Engineer: The target is a bacterial DUF2442 domain-containing protein, with this sequence: MIPKVIEIKPLEGYRLWLRFHDGTSGTVDLSAELWGPMFEPLKDKNLFAQATIDPELETVTWPNGADLAPEFLYQQTVQS

The starting design is a 65-residue minibinder: NEVRRAVEVLKELLKNAPVEERMKIVYEYLMEEFGLESKKEARRLIFENAKYFEDLKEKYGLHFF

This is the structural model for those sequences.
Amino acid sequence: MIPKVIEIKPLEGYRLWLRFHDGTSGTVDLSAELWGPMFEPLKDKNLFAQATIDPELETVTWPNGADLAPEFLYQQTVQS
Amino acid sequence: NEVRRAVEVLKELLKNAPVEERMKIVYEYLMEEFGLESKKEARRLIFENAKYFEDLKEKYGLHFF
């Protein structure tokens, strides 16, 4: 079963607060993930804050085309 | 086996692709090649086969699918 992200709030420090379909919620620190051509531009705080939910993927996406696996986000949330 | 061949094709398709188009190319190719109906199905395929996609992640900046 793939987790579904249903709510996102960008926070300071390259963090996202997330809520999932099953009521699980928490904060994920993505600062270590902002490397490589697709993710390094997200170090721009204005771009990072534009995180939204792609309704087809049901996970976070950014305007530059970056997205993250909902399984990864869920694991980070429950382990926090 | 089919996933490994698909990754080799993707490497060729991505050589000249702008960074912002790379994910679109990946999803569109996988959907066509495997008969998938959505980006969500393509992302699941990538996640379940992550070891074959590792080179794309490091070489072309495609990440935690």
């Amino acid at each position: 079963m793939i987790p579904k992200v249903i709510e996102i709030k960008p926070l300071e420090g390259y963090r996202l607060w997330l809520r999932f379909h099953d009521g699980t919620s928490g904060t994920v620190d993505l600062s270590a993930e902002l490397w490589g051509p697709m993710f390094e531009p997200l170090k721009d705080k204005n771009l990072f804050a534009q995180a939204t939910i792609d309704p087809e993927l049901e996970t976070v996406t950014w305007p530059n085309g970056a997205d993250l696996a909902p399984e990864f986000l869920y694991q980070q949330t429950v382990q926090s | 086996n089919e996933v490994r061949r698909a990754v080799e094709v993707l490497k060729e398709l991505l050589k000249n692709a702008p960074v912002e188009e790379r994910m679109k190319i990946v999803y569109e190719y996988l959907m066509e090649e495997f008969g998938l109906e959505s980006k969500k199905e393509a992302r699941r395929l990538i996640f379940e086969n992550a070891k074959y996609f590792e080179d794309l992640k490091e070489k072309y900046g495609l990440h935690f699918f």

What is the site like?

Analyst: It spans a hydrophobic stretch of the target, Pro37 to Phe39, and acidic residues including Asp54, Glu58, Asp67 and Glu71. All structures here, and the binding outcomes judged from them, are computed rather than measured. Each variant is compared with the template, the best design so far, and replaces it only by ranking higher.

Engineer: First, Arg22 to Leu and Leu62 to Phe. Arg22 grazes target Pro37, while Leu62 has no consistent partner. What happens?

Analyst: A large predicted gain makes this the template. Both new side chains lie against target Met38, and binder Tyr60 gains a backbone hydrogen bond to it. Enclosing that methionine in nonpolar groups probably helps, though neither mutation is isolated.

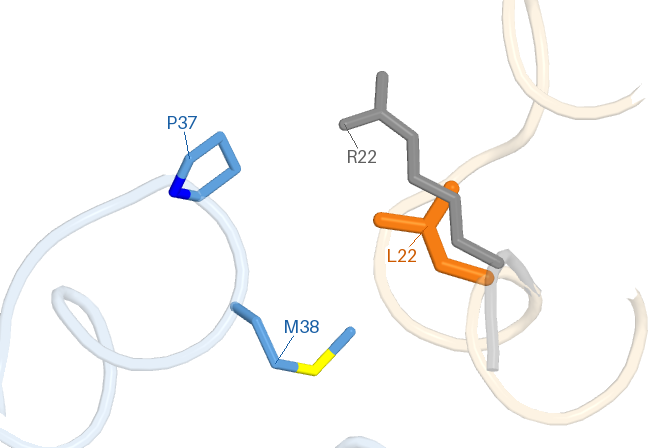
Arg22 to Leu near target Pro37 and Met38, with the old side chain gray, the new orange and target residues blue. Here and below, any dashes link polar atoms that lie close in one sampled model; the text follows the consensus of the predictions, so the two can differ.

Engineer: Arg43 to Val and Lys59 to Met? Arg43 salt-bridges target Asp67 and contacts Leu57 and Ala69; Lys59 brushes target Pro37.

Analyst: It ranks far lower, with no reliable binding pose. Valine cannot pair with aspartate, a likely cost.

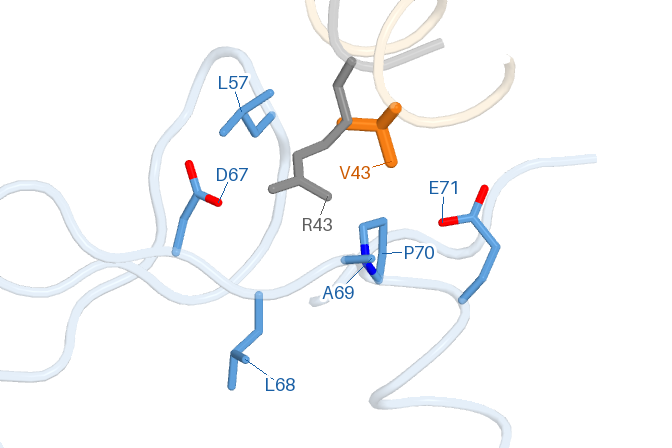
Arg43 to Val near target Leu57, Asp67 and Ala69.

Engineer: Lys39 to Tyr and Gly61 to Phe? Lys39 salt-bridges target Asp54 and contacts Glu56 and Leu57; Gly61 skims target Trp35 through Phe39.

Analyst: Predicted affinity falls sharply, and the binder's placement is uncertain. Lost charge pairing or crowding at the target loop could be responsible.

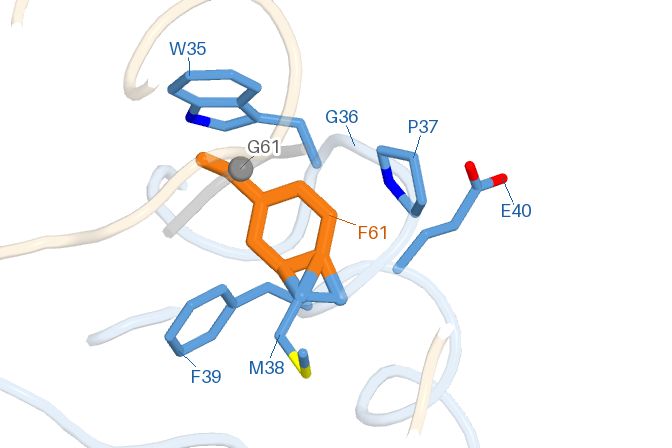
Gly61 to Phe beside target Trp35 through Glu40.

Engineer: Tyr27 to Thr and Ser38 to Asn? Tyr27 contacts target Leu57 and hydrogen-bonds to Asp67; Ser38 rests against target Glu56.

Analyst: This greatly underperforms in silico. Thr27 has no lasting contact, and Asn38 only grazes target Glu56. Threonine's hydroxyl probably cannot reach as far as tyrosine's.

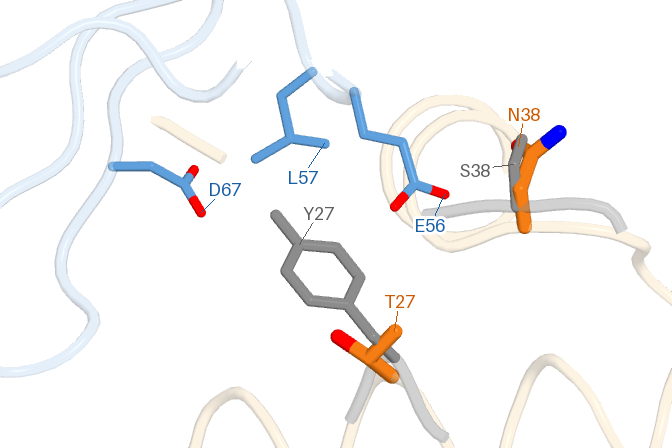
Tyr27 to Thr and Ser38 to Asn near target Glu56, Leu57 and Asp67.

Engineer: Tyr60 to Leu and His63 to Lys? Tyr60 has its backbone bond to target Met38. His63 nestles among target Phe39, Leu68 and Phe72, hydrogen-bonding to Glu33 and Ala69.

Analyst: The predicted loss is large. Leu60 loses the backbone bond, and Lys63 shifts toward target Glu33 and Trp35, leaving Ala69 and Phe72. A compact polar ring seems to suit this pocket better than a flexible charged chain.

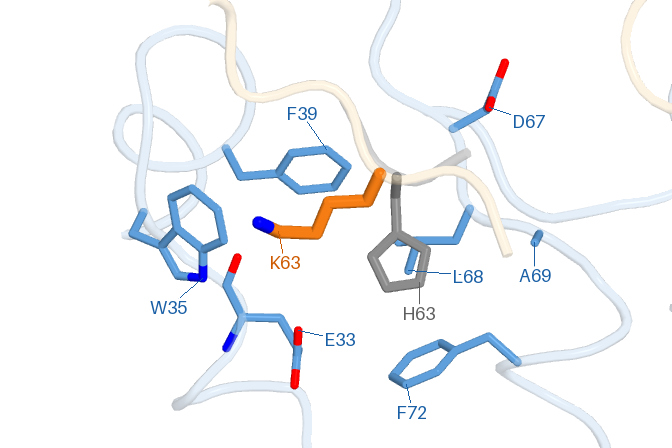
His63 to Lys near target Glu33, Phe39, Leu68 and Phe72.

Engineer: Val19 to Arg and Lys40 to Val? Val19 contacts target Met38; Lys40 salt-bridges target Glu58, close to the target's like-charged Lys4.

Analyst: It ranks much lower. Arg19 hydrogen-bonds to the backbone of target Pro37, while Val40 makes only faint contacts. The lost salt bridge may outweigh any relief from repulsion.

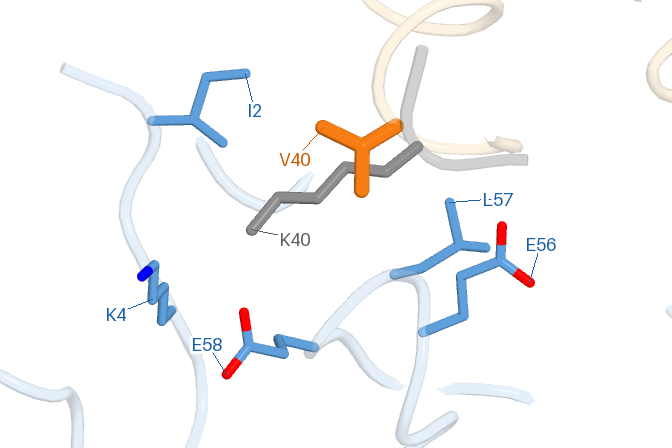
Lys40 to Val near target Lys4 and Glu58.

Engineer: Phe47 to Arg and Gly61 to Ser? Phe47 leans on target Glu71; Gly61 skims the target loop around Pro37.

Analyst: Predicted affinity rises, and this becomes the template. Arg47 salt-bridges target Glu71 and contacts Ile2. Ser61 hydrogen-bonds to the target backbone at Trp35, Met38 and Phe39, and binder Met23 gains contacts with target Met38 and Gly65. Both mutations plausibly give polar target groups suitable partners.

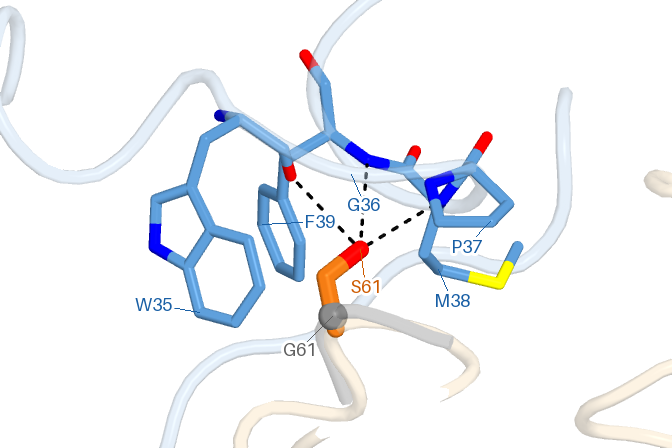
Gly61 to Ser beside target Trp35 through Phe39.

Engineer: Met23 to Ala and Ser61 to Gly? Met23 covers target Met38 and Gly65, and Ser61 makes those loop bonds.

Analyst: The pair is predicted to destabilize the complex greatly. Both smaller residues hardly reach the target, which suggests losses in both packing and hydrogen bonding.

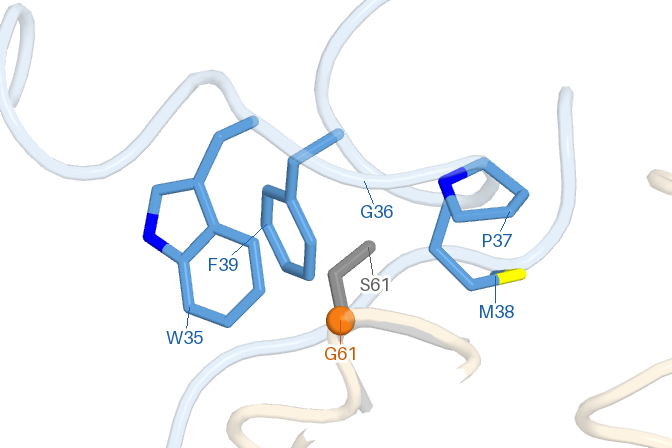
Ser61 to Gly beside target Trp35 through Phe39.

Engineer: Tyr27 to Met and Arg47 to Phe? Tyr27 engages target Leu57 and Asp67; Arg47 engages target Ile2 and Glu71.

Analyst: A large predicted loss follows, without a dependable pose. Neither replacement is a good partner for a carboxylate, which may explain it.

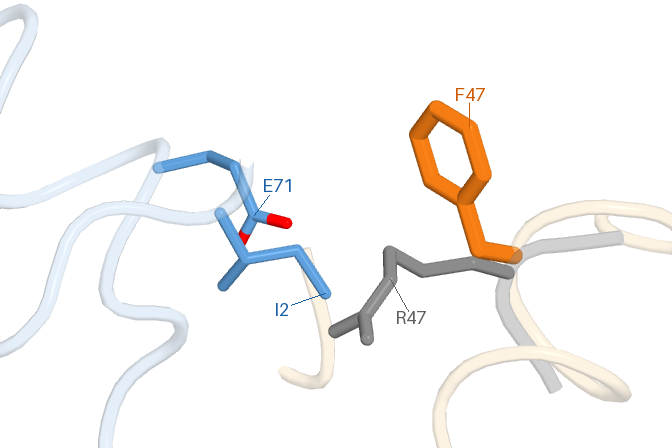
Arg47 to Phe near target Ile2 and Glu71.

Engineer: What about Arg47 to Lys and Ser61 to Gly, at the salt bridge to target Glu71 and the loop bonds?

Analyst: It underperforms in silico. Lys47 keeps the bridge but loses target Ile2, and Gly61 loses the hydrogen bonds. The drop is smaller than when Gly61 accompanies Ala23, suggesting that Met23 contributes.

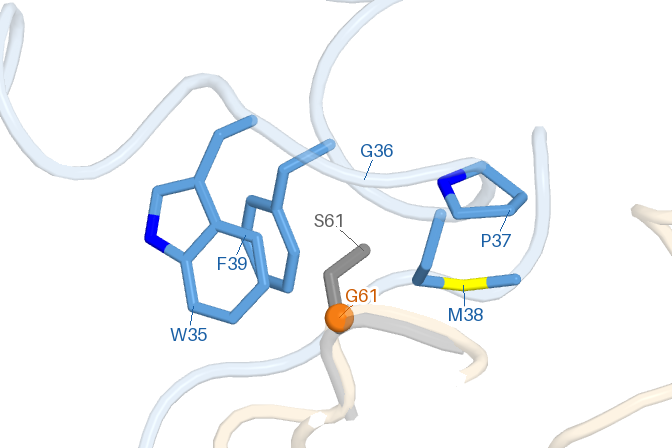
Ser61 to Gly alongside target Trp35 through Phe39.

Engineer: Lys24 to Ser and Phe65 to Arg? Lys24 has no regular partner, and Phe65 just brushes target Ala69.

Analyst: Predicted affinity falls steeply. The new residues make equally little contact, so local contacts don't explain it. Elsewhere, binder Tyr27 loses target Leu57, and binder His63 loses its backbone-to-backbone bond with target Ala69.

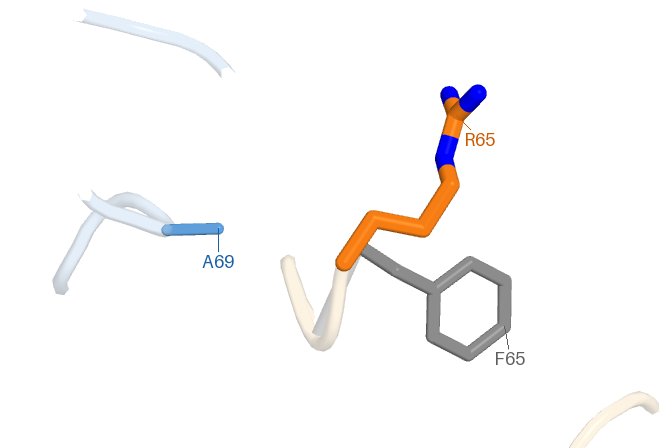
Phe65 to Arg near target Ala69.

Engineer: Tyr27 to Ile and Ser61 to Phe? The originals hydrogen-bond to target Asp67 and the target loop, respectively.

Analyst: The variant ranks far lower and cannot be placed reliably. Removing both hydroxyls probably forfeits those bonds.

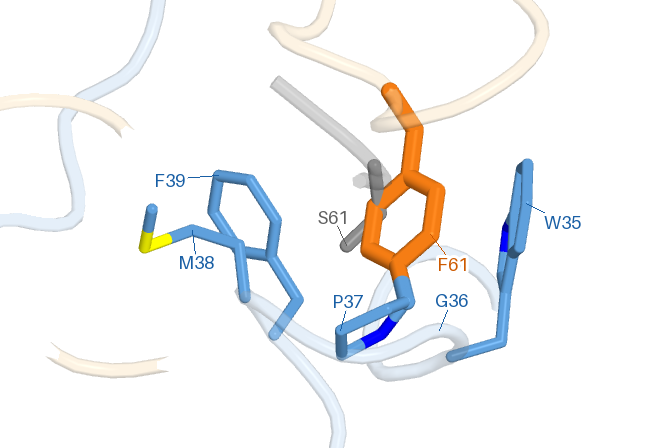
Ser61 to Phe beside target Trp35 through Phe39.

Engineer: Ser38 to Arg and Phe64 to Ile? Ser38 meets target Glu56; Phe64 grazes target Ala69.

Analyst: It underperforms badly in silico. With the pose uncertain and the original contacts modest, the cause is unclear.

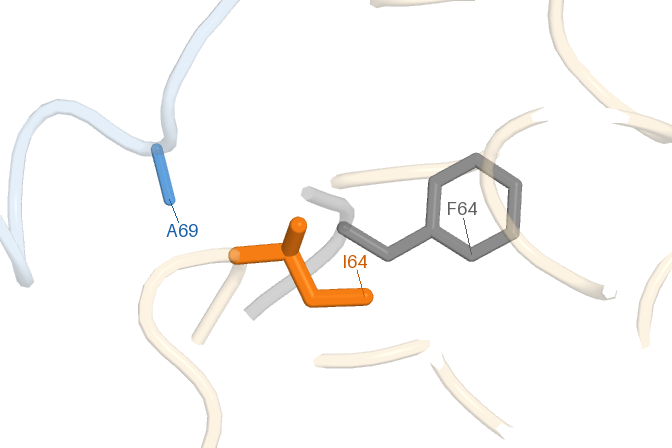
Phe64 to Ile near target Ala69.

Engineer: Lys40 to Tyr and Ser61 to Tyr? Lys40 pairs with target Glu58, and Ser61 bonds to the target loop's backbone.

Analyst: This is a large predicted loss. Tyr40 contacts target Ile2, and Tyr61 hydrogen-bonds to target Glu33 and Trp35. However, the salt bridge disappears, and binder Met23 and Tyr60 lose their interactions with target Met38. The bulkier residue at 61 may displace its neighbors.

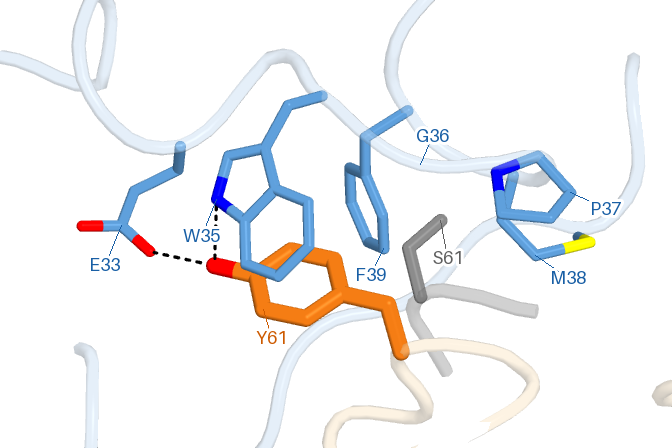
Ser61 to Tyr near target Glu33, Trp35 and Phe39.

Engineer: Met23 to Ile and Ser38 to Thr? Met23 lies against target Met38 and Gly65, Ser38 against target Glu56.

Analyst: Predicted affinity falls greatly, and no trustworthy pose emerges. Both replacements branch near the backbone, which may fit poorly here.

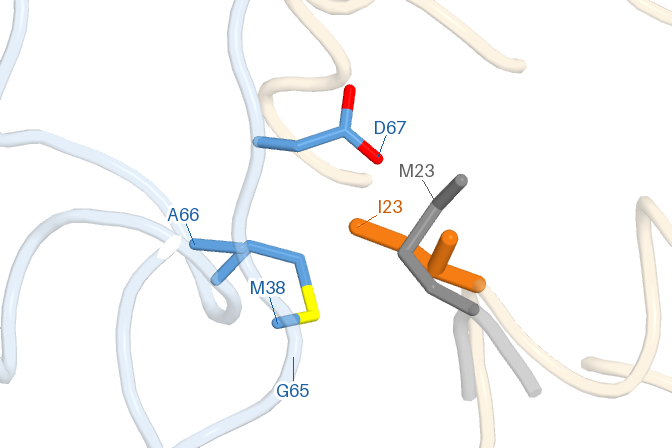
Met23 to Ile near target Met38 and Gly65.

Engineer: Arg47 to Leu and Ser61 to Leu, where the target partners are Ile2, Glu71 and the loop backbone?

Analyst: It ranks much lower, with placement unresolved. Leucine side chains supply neither salt bridges nor hydrogen bonds, a plausible cause.

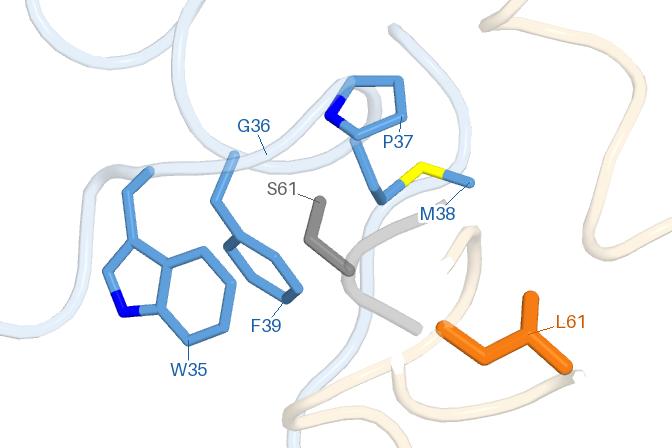
Ser61 to Leu beside target Trp35 through Phe39.

Engineer: Met23 to Phe and Arg43 to Val? Met23 contacts target Met38 and Gly65; Arg43 pairs with target Asp67.

Analyst: They are predicted to destabilize the complex severely, leaving its geometry uncertain. Valine removes the charge, and a rigid ring may not fit where methionine bends.

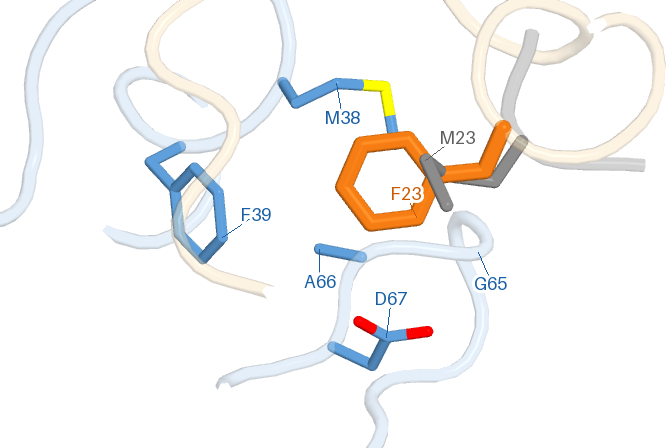
Met23 to Phe near target Met38, Phe39 and Gly65.

Engineer: Lys40 to Pro and Arg43 to Ile? The originals salt-bridge target Glu58 and Asp67, respectively.

Analyst: The predicted loss is large. Pro40 rests against target Glu56 and Leu57, while Ile43 finds no stable partner. Losing both bridges probably matters, and proline may also disturb the helix.

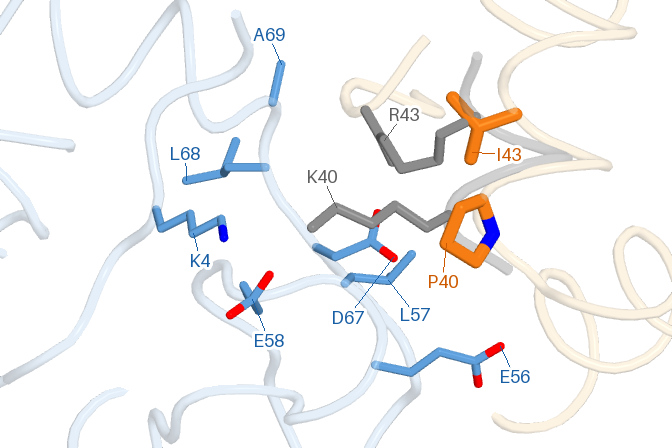
Lys40 to Pro and Arg43 to Ile near target Glu56, Leu57, Glu58 and Asp67.

Engineer: Phe62 to Tyr and Phe64 to Trp? Phe62 contacts target Met38; Phe64 brushes target Ala69.

Analyst: It ranks far lower. Tyr62 moves to target Trp35, and Trp64 settles against target Met38 and Phe39. Binder Tyr60 and Ser61 each lose hydrogen bonding to the target backbone, so the larger rings seem to rearrange the binder's tail.

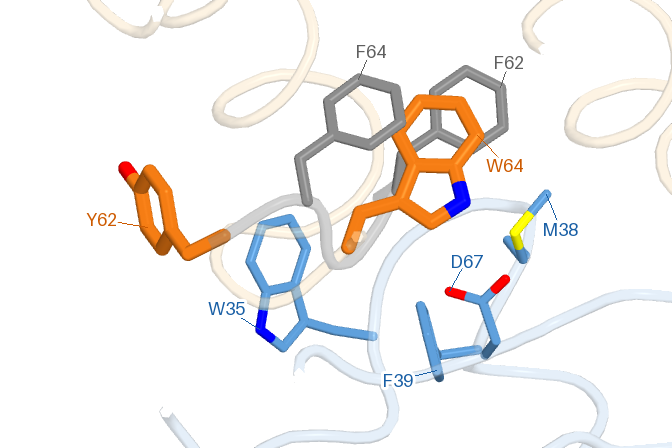
Phe62 to Tyr and Phe64 to Trp near target Trp35, Met38 and Phe39.

Engineer: Which design is best overall?

Analyst: The one carrying Arg22 to Leu, Phe47 to Arg, Gly61 to Ser and Leu62 to Phe. It far outperforms the start in silico, with a confidently predicted interface: NEVRRAVEVLKELLKNAPVEELMKIVYEYLMEEFGLESKKEARRLIRENAKYFEDLKEKYSFHFF

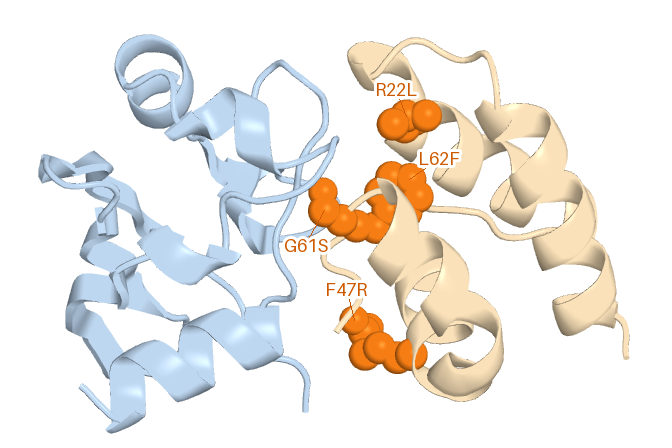
The final complex, with the target pale blue, the binder pale orange and side chains that differ from the start as orange spheres.

Engineer: So what does this target want from a binder?

Analyst: The predictions favor nonpolar side chains around target Met38, supplied by binder Leu22, Met23 and Phe62. They also favor positive partners for the target's acids: binder Lys39 for Asp54, Lys40 for Glu58, Arg43 for Asp67 and Arg47 for Glu71, with binder Tyr27 also hydrogen-bonding to Asp67. In the binder's tail, they prefer a small hydroxyl at 61 to bond with the target backbone, and histidine at 63 among target Phe39, Leu68, Ala69 and Phe72.

They disfavor neutralizing those charges, replacing Tyr27, shrinking or reshaping Met23, enlarging Ser38, and adding bulk at 61 or at 62 and 64 together. Because the mutations come in pairs, each single-position preference remains an inference.